# Tuning an antibody Fv against an archaeal DUF2769 protein

A tyrosine on the target, a DUF2769 domain-containing protein from Archaea, lay cradled by the second heavy-chain binding loop (CDR-H2) of the starting antibody. Its ring offered a surface for packing, and its hydroxyl a partner for hydrogen bonding.

Target sequence: MEKFLQIAKSMEGMSKEELAKSLEGKKSMCICGNCPSYDECTKNKEELLFCAIGKSECMITMKGCVCPSCPVTSDMGLTHSYFCTRGSEKQQRGM

Starting Fv: VH: DVQLKQSGSSLVQPSQSLSVTCTVSGFSLTLHQDHWVRQSPGKGLEWLGVIDEEDYTIYNAAFISRLSITKDNSKSQVFFKMNSLQARDTAIYYCARQVVYGETYLPMMYWGQGTSVTVSS VL: DIQVTQTPSSLSASLGGKVTITCKTSQDIKIVLAWYQHKPGKGPRLLIHYAKTLHPGIPSRFSGSGSGRDYSFSISNLEPEDIATYYCLQHLWKYTFGGGTKLEIK

A model of the two together, with the target as the first chain:
């Protein structure tokens, strides 16, 4: 089974506390704050982990994407990018 | 078997421009980003810039005023242009492709053969 | 921009021995660091990704470690084919190679 699918299934089985701890750990690896497209709106809302959580609530003007460099990409087996405007990996796969 | 094949000028007069074309073959369609890197005597490897899947470019600050990276996806080609070359720009210039490999993004994985560029005095 | 200091600039070691190369960065790069091997006449070869993850096909005698601003790379059981120049690459923001380490085997 593909790495992302294994992780997504595992997260479905987590308790609320387990999921929150898992996501907090992934936030520490997240490099969205270093992205040229990360703007004042996303900063003020402290948005991170668009790849797992979903697209930003902000109206982002894209200036490039650093998601391919992000350790969360390897950790979760992600193969998409531009998550902040296009949705999470799961959403971009139509899951 | 992914191949990056480079073509372009190898002997450049001072103050002239360098143009190199990187043609990619044998590649299955995945998200990718295309980089240019040079190896100069005494400095080793030096990253120059990248063009991503949405045509956004990011350049090394030391080169941004004289560097242009563009591409033509219909021909699977990436174009590198650097203006105002001087003797210190003598180097081997590489294109490199960053891809998703085995469900993971990797840094630059596939490399061209290199274009040896000499800037004459 | 992120500066990368790689040490040492050159090494000489015996066959079967072990060497260690370090890279220090000007800021925390959250393990977004790779190691490359570069031989004359060839393109660089990716050895390690995200500080410690061996690329498929790379022998386990290559290893990496580190976090934050401090990263190490080691080759154990040195073989003649390990004669090369080794580079770290930070790729958290933009792409910065270390200065390189030229390895010779005596």
């Amino acid at each position: 089974m593909e790495k992302f699918l294994q992780i997504a299934k595992s997260m479905e089985g987590m308790s609320k506390e387990e999921l929150a701890k898992s996501l907090e750990g992934k936030k520490s690896m997240c490099i969205c704050g270093n992205c040229p497209s990360y703007d004042e709106c996303t900063k003020n809302k402290e948005e991170l982990l668009f790849c797992a959580i979903g697209k930003s609530e902000c109206m982002i003007t894209m200036k490039g994407c650093v998601c391919p460099s992000c350790p969360v990409t390897s950790d979760m087996g992600l193969t998409h990018s531009y998550f902040c405007t296009r949705g999470s990996e799961k959403q971009q796969r139509g899951m | 078997d992914v191949q990056l094949k480079q073509s372009g000028s190898s002997l450049v007069q001072p103050s002239q421009s360098l143009s190199v074309t990187c043609t990619v073959s044998g590649f299955s369609l995945t998200l990718h980003q295309d980089h240019w890197v040079r190896q100069s005597p005494g400095k080793g490897l030096e990253w120059l810039g990248v063009i991503d899947e949405e045509d956004y470019t990011i350049y090394n600050a030391a080169f941004i005023s004289r560097l242009s990276i563009t591409k033509d996806n219909s021909k699977s080609q990436v174009f590198f242009k650097m203006n105002s070359l001087q003797a210190r720009d003598t180097a081997i210039y590489y294109c490199a492709r960053q891809v998703v490999y085995g469900e993971t993004y990797l840094p630059m994985m596939y490399w061209g053969q290199g274009t040896s560029v000499t800037v004459s005095s | 921009d992120i500066q990368v200091t790689q040490t040492p600039s050159s090494l000489s070691a015996s066959l079967g021995g072990k060497v260690t190369i370090t890279c220090k960065t000007s800021q925390d790069i959250k393990i977004v660091l790779a190691w490359y091997q570069h031989k004359p006449g060839k393109g660089p070869r990716l050895l390690i990704h995200y500080a410690k993850t061996l690329h498929p096909g790379i022998p386990s005698r290559f290893s990496g470690s580190g976090s934050g601003r401090d990263y190490s790379f080691s080759i154990s059981n040195l073989e003649p084919e390990d004669i090369a120049t080794y580079y770290c690459l930070q790729h958290l923001w933009k792409y910065t190679f270390g200065g390189g380490t030229k390895l010779e085997i005596k």

All structures and binding outcomes here were computed, and none was measured. Antibody residues carry H: for the heavy chain or L: for the light chain, target residues have no prefix, and numbering is sequential along each chain. Each mutant was compared with the parent sequence, the best design up to that point.

## The light chain around S69 and P71

Our calculations indicated that L:I31L was roughly neutral toward complex formation. The CDR-L1 isoleucine only grazed P71, and leucine made no lasting contact. L:V32 and L:Y50 lost their contacts with S69, at little apparent cost. The parent sequence was kept.

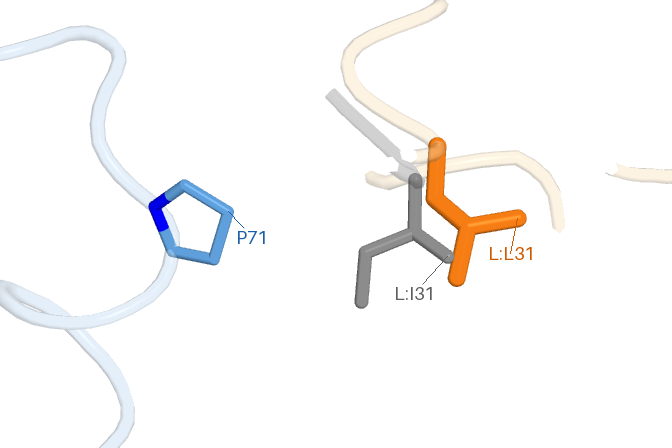
L:I31L beside P71, with the old side chain in gray, the new one in orange and the target in blue. Each close-up shows one of several predicted models, with close polar atoms joined by dashes; a bond that most other predictions lack is treated as absent in the text.

For L:H91G, the predicted result was a gain in binding over the parent sequence. The CDR-L3 histidine had rested against S69 and hydrogen-bonded to it through both side chain and backbone. Glycine kept the backbone bond, and L:Y95 formed a new hydrogen bond to S69. Removing the ring may have let a neighbor reach the serine more easily. The substitution was carried forward.

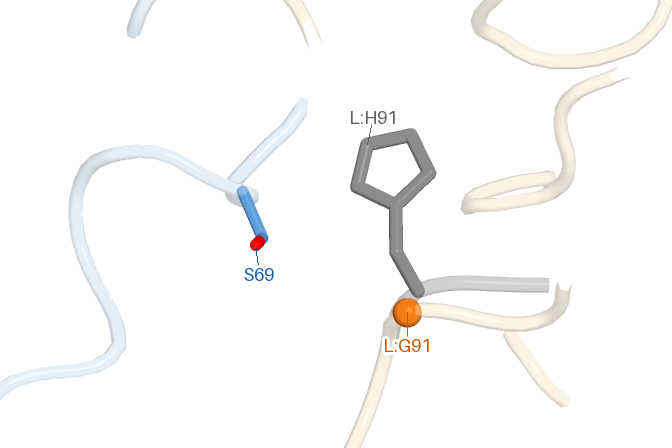
L:H91G beside target S69.

## The heavy chain along T79 to Y82

The H:L31V + H:Y101T + H:T104E mutant was predicted to bind more tightly than the parent sequence. In CDR-H1, valine kept leucine's contacts with H80 and S81 and added P68. In CDR-H3, H:T101 brushed L78 and T79 where tyrosine had found no steady partner, while H:E104 touched S74 more lightly than threonine had.

Elsewhere, H:Q33 gained a hydrogen bond to the C65 backbone, and H:E103 lost contact with E2 and K3. Separating the two glutamates plausibly relieved charge repulsion, but no single substitution could be credited. All three were retained.

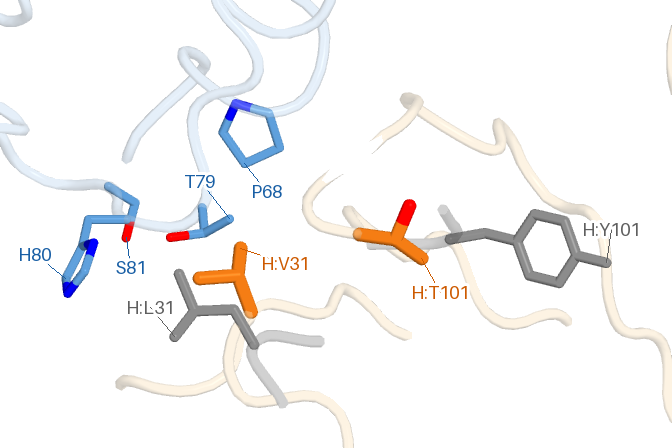
H:L31V and H:Y101T with target P68, T79, H80 and S81.

In essence, H:L106R left predicted binding where it was. Neither leucine nor arginine at this CDR-H3 position engaged the target consistently, so the added charge presumably had nothing to pair with. Leucine stayed.

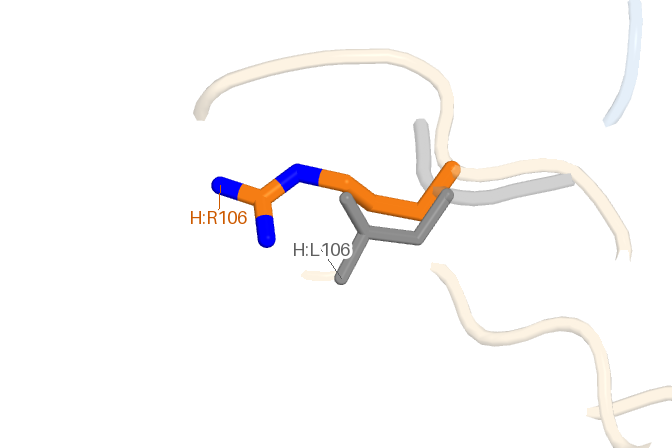
H:L106R, with no target residue near enough to draw.

## CDR-H2 and the light-chain loops

With H:Y56P + H:V100I + L:Y50F, modelled engagement with the target weakened. The CDR-H2 tyrosine had spanned M62, K63, G64 and Y82, whereas proline reached only K63 and G64. In CDR-H3, isoleucine kept P68 and exchanged T73 for T79. In CDR-L2, phenylalanine preserved the ring's packing but, lacking a hydroxyl, lost the hydrogen bonds to the S69 and C70 backbone. Losing either tyrosine could have contributed, and the mutant was set aside.

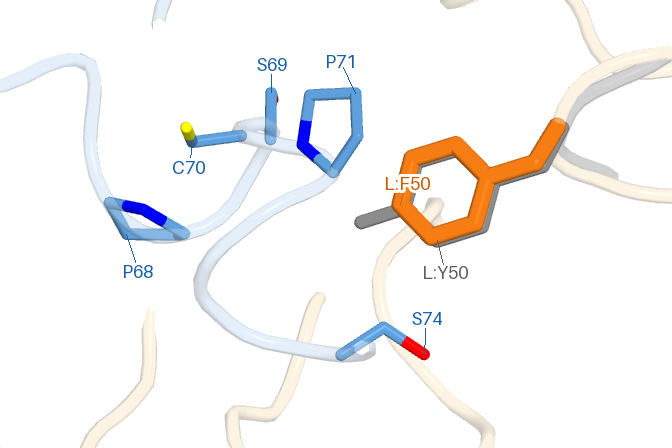
L:Y50F with target P68, S69, C70, P71 and S74.

The calculations indicated that H:V31K + H:D52S + L:V32N strongly disfavored complex formation. In the parent sequence, H:V31 lay against P68, H80 and S81, H:D52 hydrogen-bonded to Y82, and L:V32 met P71. The mutant could not be placed reliably on the target, so its contacts were unknown. Making two small hydrophobic residues polar while shortening a partner of Y82 may have removed too much support. None of the changes was kept.

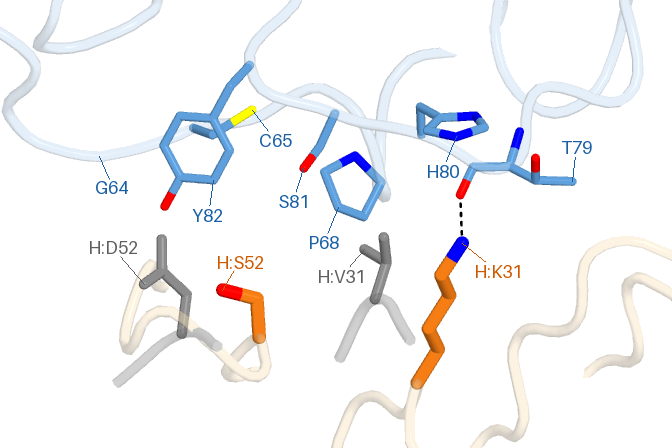
H:V31K and H:D52S near target P68, H80, S81 and Y82.

For H:E54P + L:L92N + L:W93I, the computed result was a loss of binding relative to the parent sequence. Proline in CDR-H2 still touched Y82 but could not replace glutamate's salt bridge to R86. In CDR-L3, asparagine kept I31 and traded packing against N34 for a hydrogen bond, while isoleucine met N34 in place of tryptophan's partner, P36. The bond from H:E53 to S81 and the contact of H:Y105 with P68 also disappeared. The new contacts apparently did not repay these losses, and the parent sequence stood.

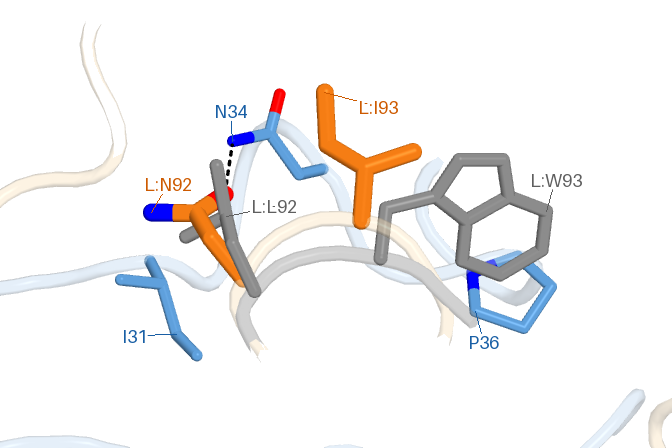
L:L92N and L:W93I with target I31, N34 and P36.

The H:Y56R + H:Y105F + L:V32N mutant was predicted to bind far less tightly. It replaced the ring lying between M62 and Y82, removed the hydroxyl from a CDR-H3 tyrosine beside P68 and S69, and put an amide where valine had met P71. No dependable bound arrangement emerged, and the mutant was dropped. The recurrence of L:V32N in such a result cast suspicion on it without isolating its effect.

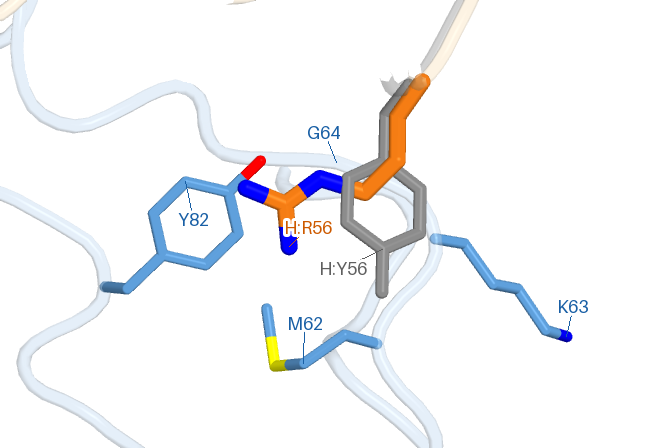
H:Y56R laid onto the parent sequence's pose, with target M62, K63, G64 and Y82.

Taken together, H:Y56W + H:V100T + H:Y105F pushed predicted binding downward. Tryptophan reached the same residues as H:Y56. Threonine, similar to valine in shape but polar, only skimmed T73 and L78, where valine had packed against P68 and T73. H:F105 kept P68 but lost S69. Looser CDR-H3 packing was a reasonable explanation, although a cost from the larger tryptophan could not be excluded. The parent sequence was unchanged.

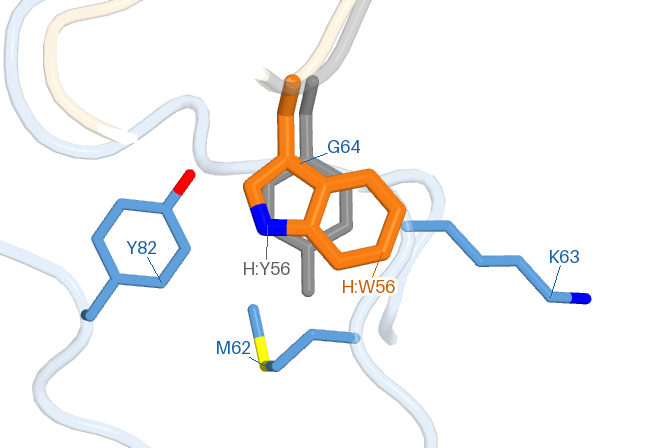
H:Y56W with target M62, K63, G64 and Y82.

With H:D52E + H:Y56N + L:G91E, modelled engagement faded sharply. The longer H:E52 kept the hydrogen bond to Y82, touched G64 and bonded to the C65 backbone. L:E91 made a backbone hydrogen bond to S69, which glycine by then only grazed. However, H:N56 scarcely reached the surface that tyrosine had covered, H:Y105 lost P68, and L:K30 lost its bond to the C30 backbone. Lost aromatic packing, and perhaps the cost of partly burying a charge, seemed to outweigh the added bonds. The mutant was discarded.

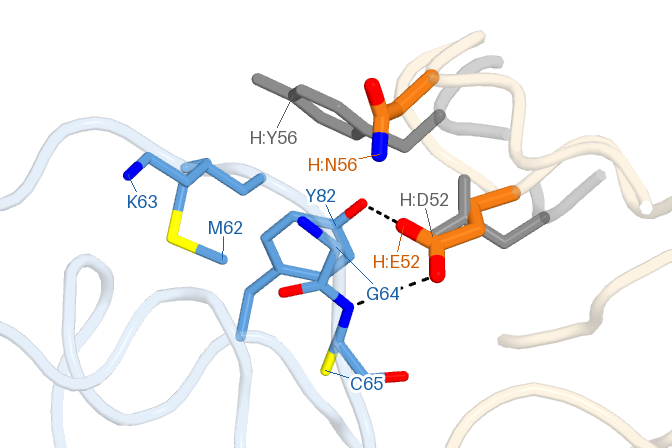
H:Y56N and H:D52E with target M62, K63, G64, C65 and Y82.

## Heavy-chain residues near T79 and S81

Our calculations indicated that H:T101I disfavored complex formation. Threonine's light contacts with L78 and T79 vanished, and isoleucine formed no stable replacement. A small polar residue may have suited this edge of CDR-H3, though such faint contacts hardly explained the result. Threonine was kept.

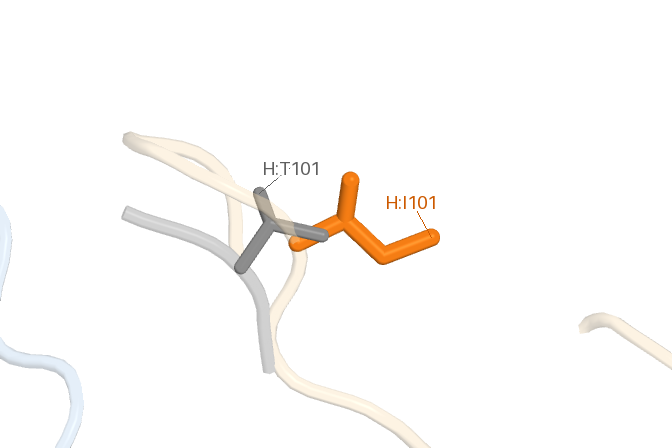
H:T101I, with no target residue close enough to show.

For H:E53P, the predicted result was a loss of binding. The CDR-H2 glutamate had hydrogen-bonded to S81, whereas proline made no persistent contact. Proline has no side-chain acceptor and also restricts the backbone, so either the missing bond or an altered loop could have been responsible. Glutamate remained.

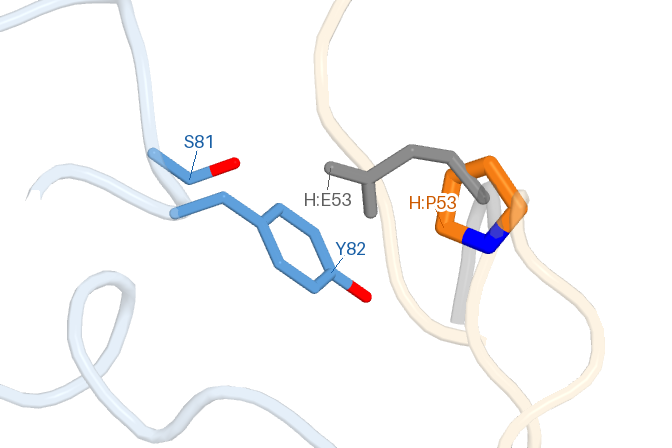
H:E53P beside target S81 and Y82.

## The surface from I31 and P36 to P71

The L:L92F mutant was predicted to bind less tightly than the parent sequence. Like leucine, phenylalanine packed against I31 and N34, but L:K30 lost its packing against I31. The larger CDR-L3 side chain may have crowded this neighbor while gaining no new partner itself. It was not adopted.

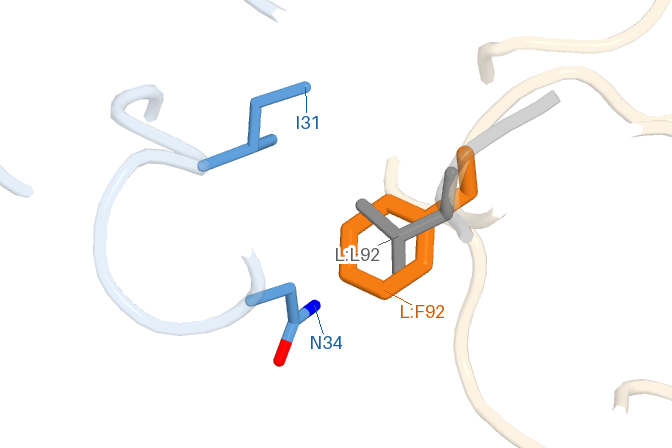
L:L92F with target I31 and N34.

Together, H:I58Q + L:L92I + L:K94Y pushed predicted binding steeply upward. In CDR-H2, isoleucine had only brushed P36, whereas glutamine packed against it and hydrogen-bonded to the K63 backbone. L:I92 preserved leucine's contacts with I31 and N34. L:K94 had lacked a steady partner, but tyrosine settled against P36 and V66 and bonded to the C65 backbone.

Both H:Q58 and L:Y94 thus combined packing with a bond to the target's main chain, a likely source of the gain, though their shares could not be separated. All three substitutions entered the parent sequence.

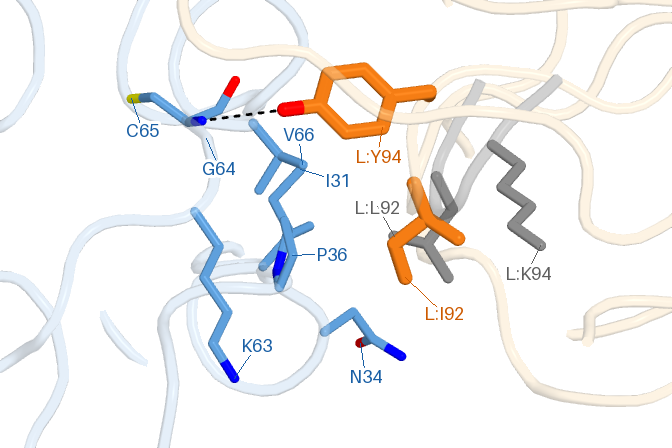
L:L92I and L:K94Y near target I31, N34, P36, C65 and V66.

With L:V32R, modelled engagement fell sharply. The CDR-L1 valine had packed against S69 and P71. Arginine kept P71 and hydrogen-bonded to the S69 and C70 backbone, while L:G91 gained a backbone bond to S69 and L:W93 reached N34. In exchange, the bonds from H:Q98 to S69, from L:K30 to the C30 backbone and from L:Y50 to the S69 backbone were lost. The long, charged side chain appeared to disrupt an existing network in making its own bonds. Valine was retained.

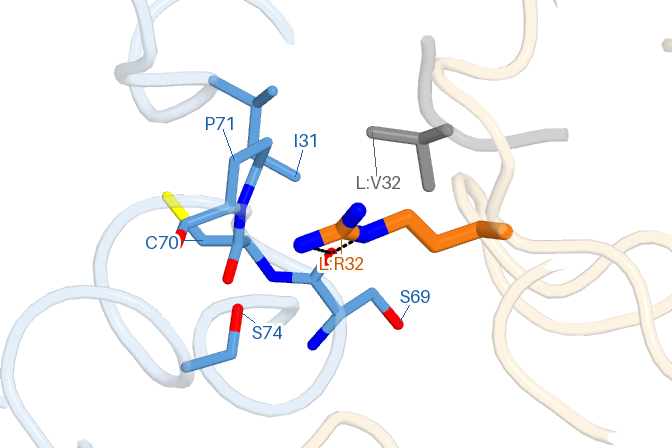
L:V32R with target I31, S69, C70, P71 and S74.

## The whole interface

The best design carried H:L31V + H:I58Q + H:Y101T + H:T104E + L:H91G + L:L92I + L:K94Y. It was predicted to bind far better than the starting Fv, and its interface was modelled with confidence.

Final Fv: VH: DVQLKQSGSSLVQPSQSLSVTCTVSGFSLTVHQDHWVRQSPGKGLEWLGVIDEEDYTQYNAAFISRLSITKDNSKSQVFFKMNSLQARDTAIYYCARQVVTGEEYLPMMYWGQGTSVTVSS VL: DIQVTQTPSSLSASLGGKVTITCKTSQDIKIVLAWYQHKPGKGPRLLIHYAKTLHPGIPSRFSGSGSGRDYSFSISNLEPEDIATYYCLQGIWYYTFGGGTKLEIK

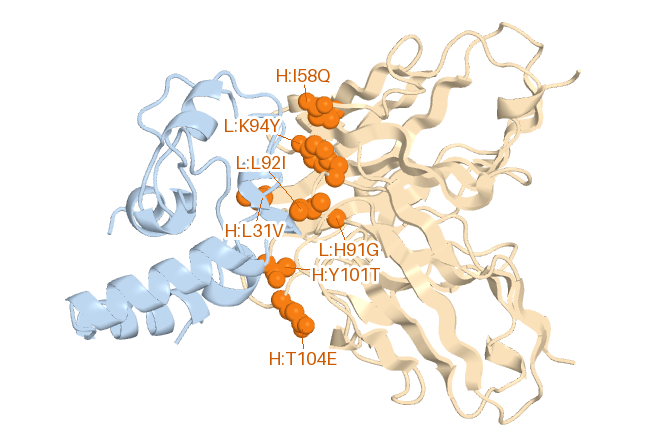
The final complex, with the target in pale blue, the antibody in pale orange and side chains that differ from the start as orange spheres.

Around Y82, the predictions favored an acidic CDR-H2 with an aromatic anchor: H:D52 bonded to Y82, H:E53 to S81 and H:E54 to R86, while H:Y56 covered M62 through G64. They favored compact aliphatic residues for packing, with H:V31 at H80, H:V100 at P68, L:V32 at P71 and L:I92 at I31. Glycine was preferred at light-chain position 91, beside S69. The target's exposed backbone was best served by side chains able to hydrogen-bond to it, namely H:Q33, H:Q58, L:K30, L:Y50 and L:Y94.

Single substitutions argued against arginine in place of L:V32, phenylalanine at light-chain position 92, proline in place of H:E53 and isoleucine in place of H:T101. Every replacement of H:Y56 also accompanied weaker predicted binding, though always alongside other changes. Overall, the predictions favored adding hydrogen bonds where the surrounding packing and polar network stayed intact.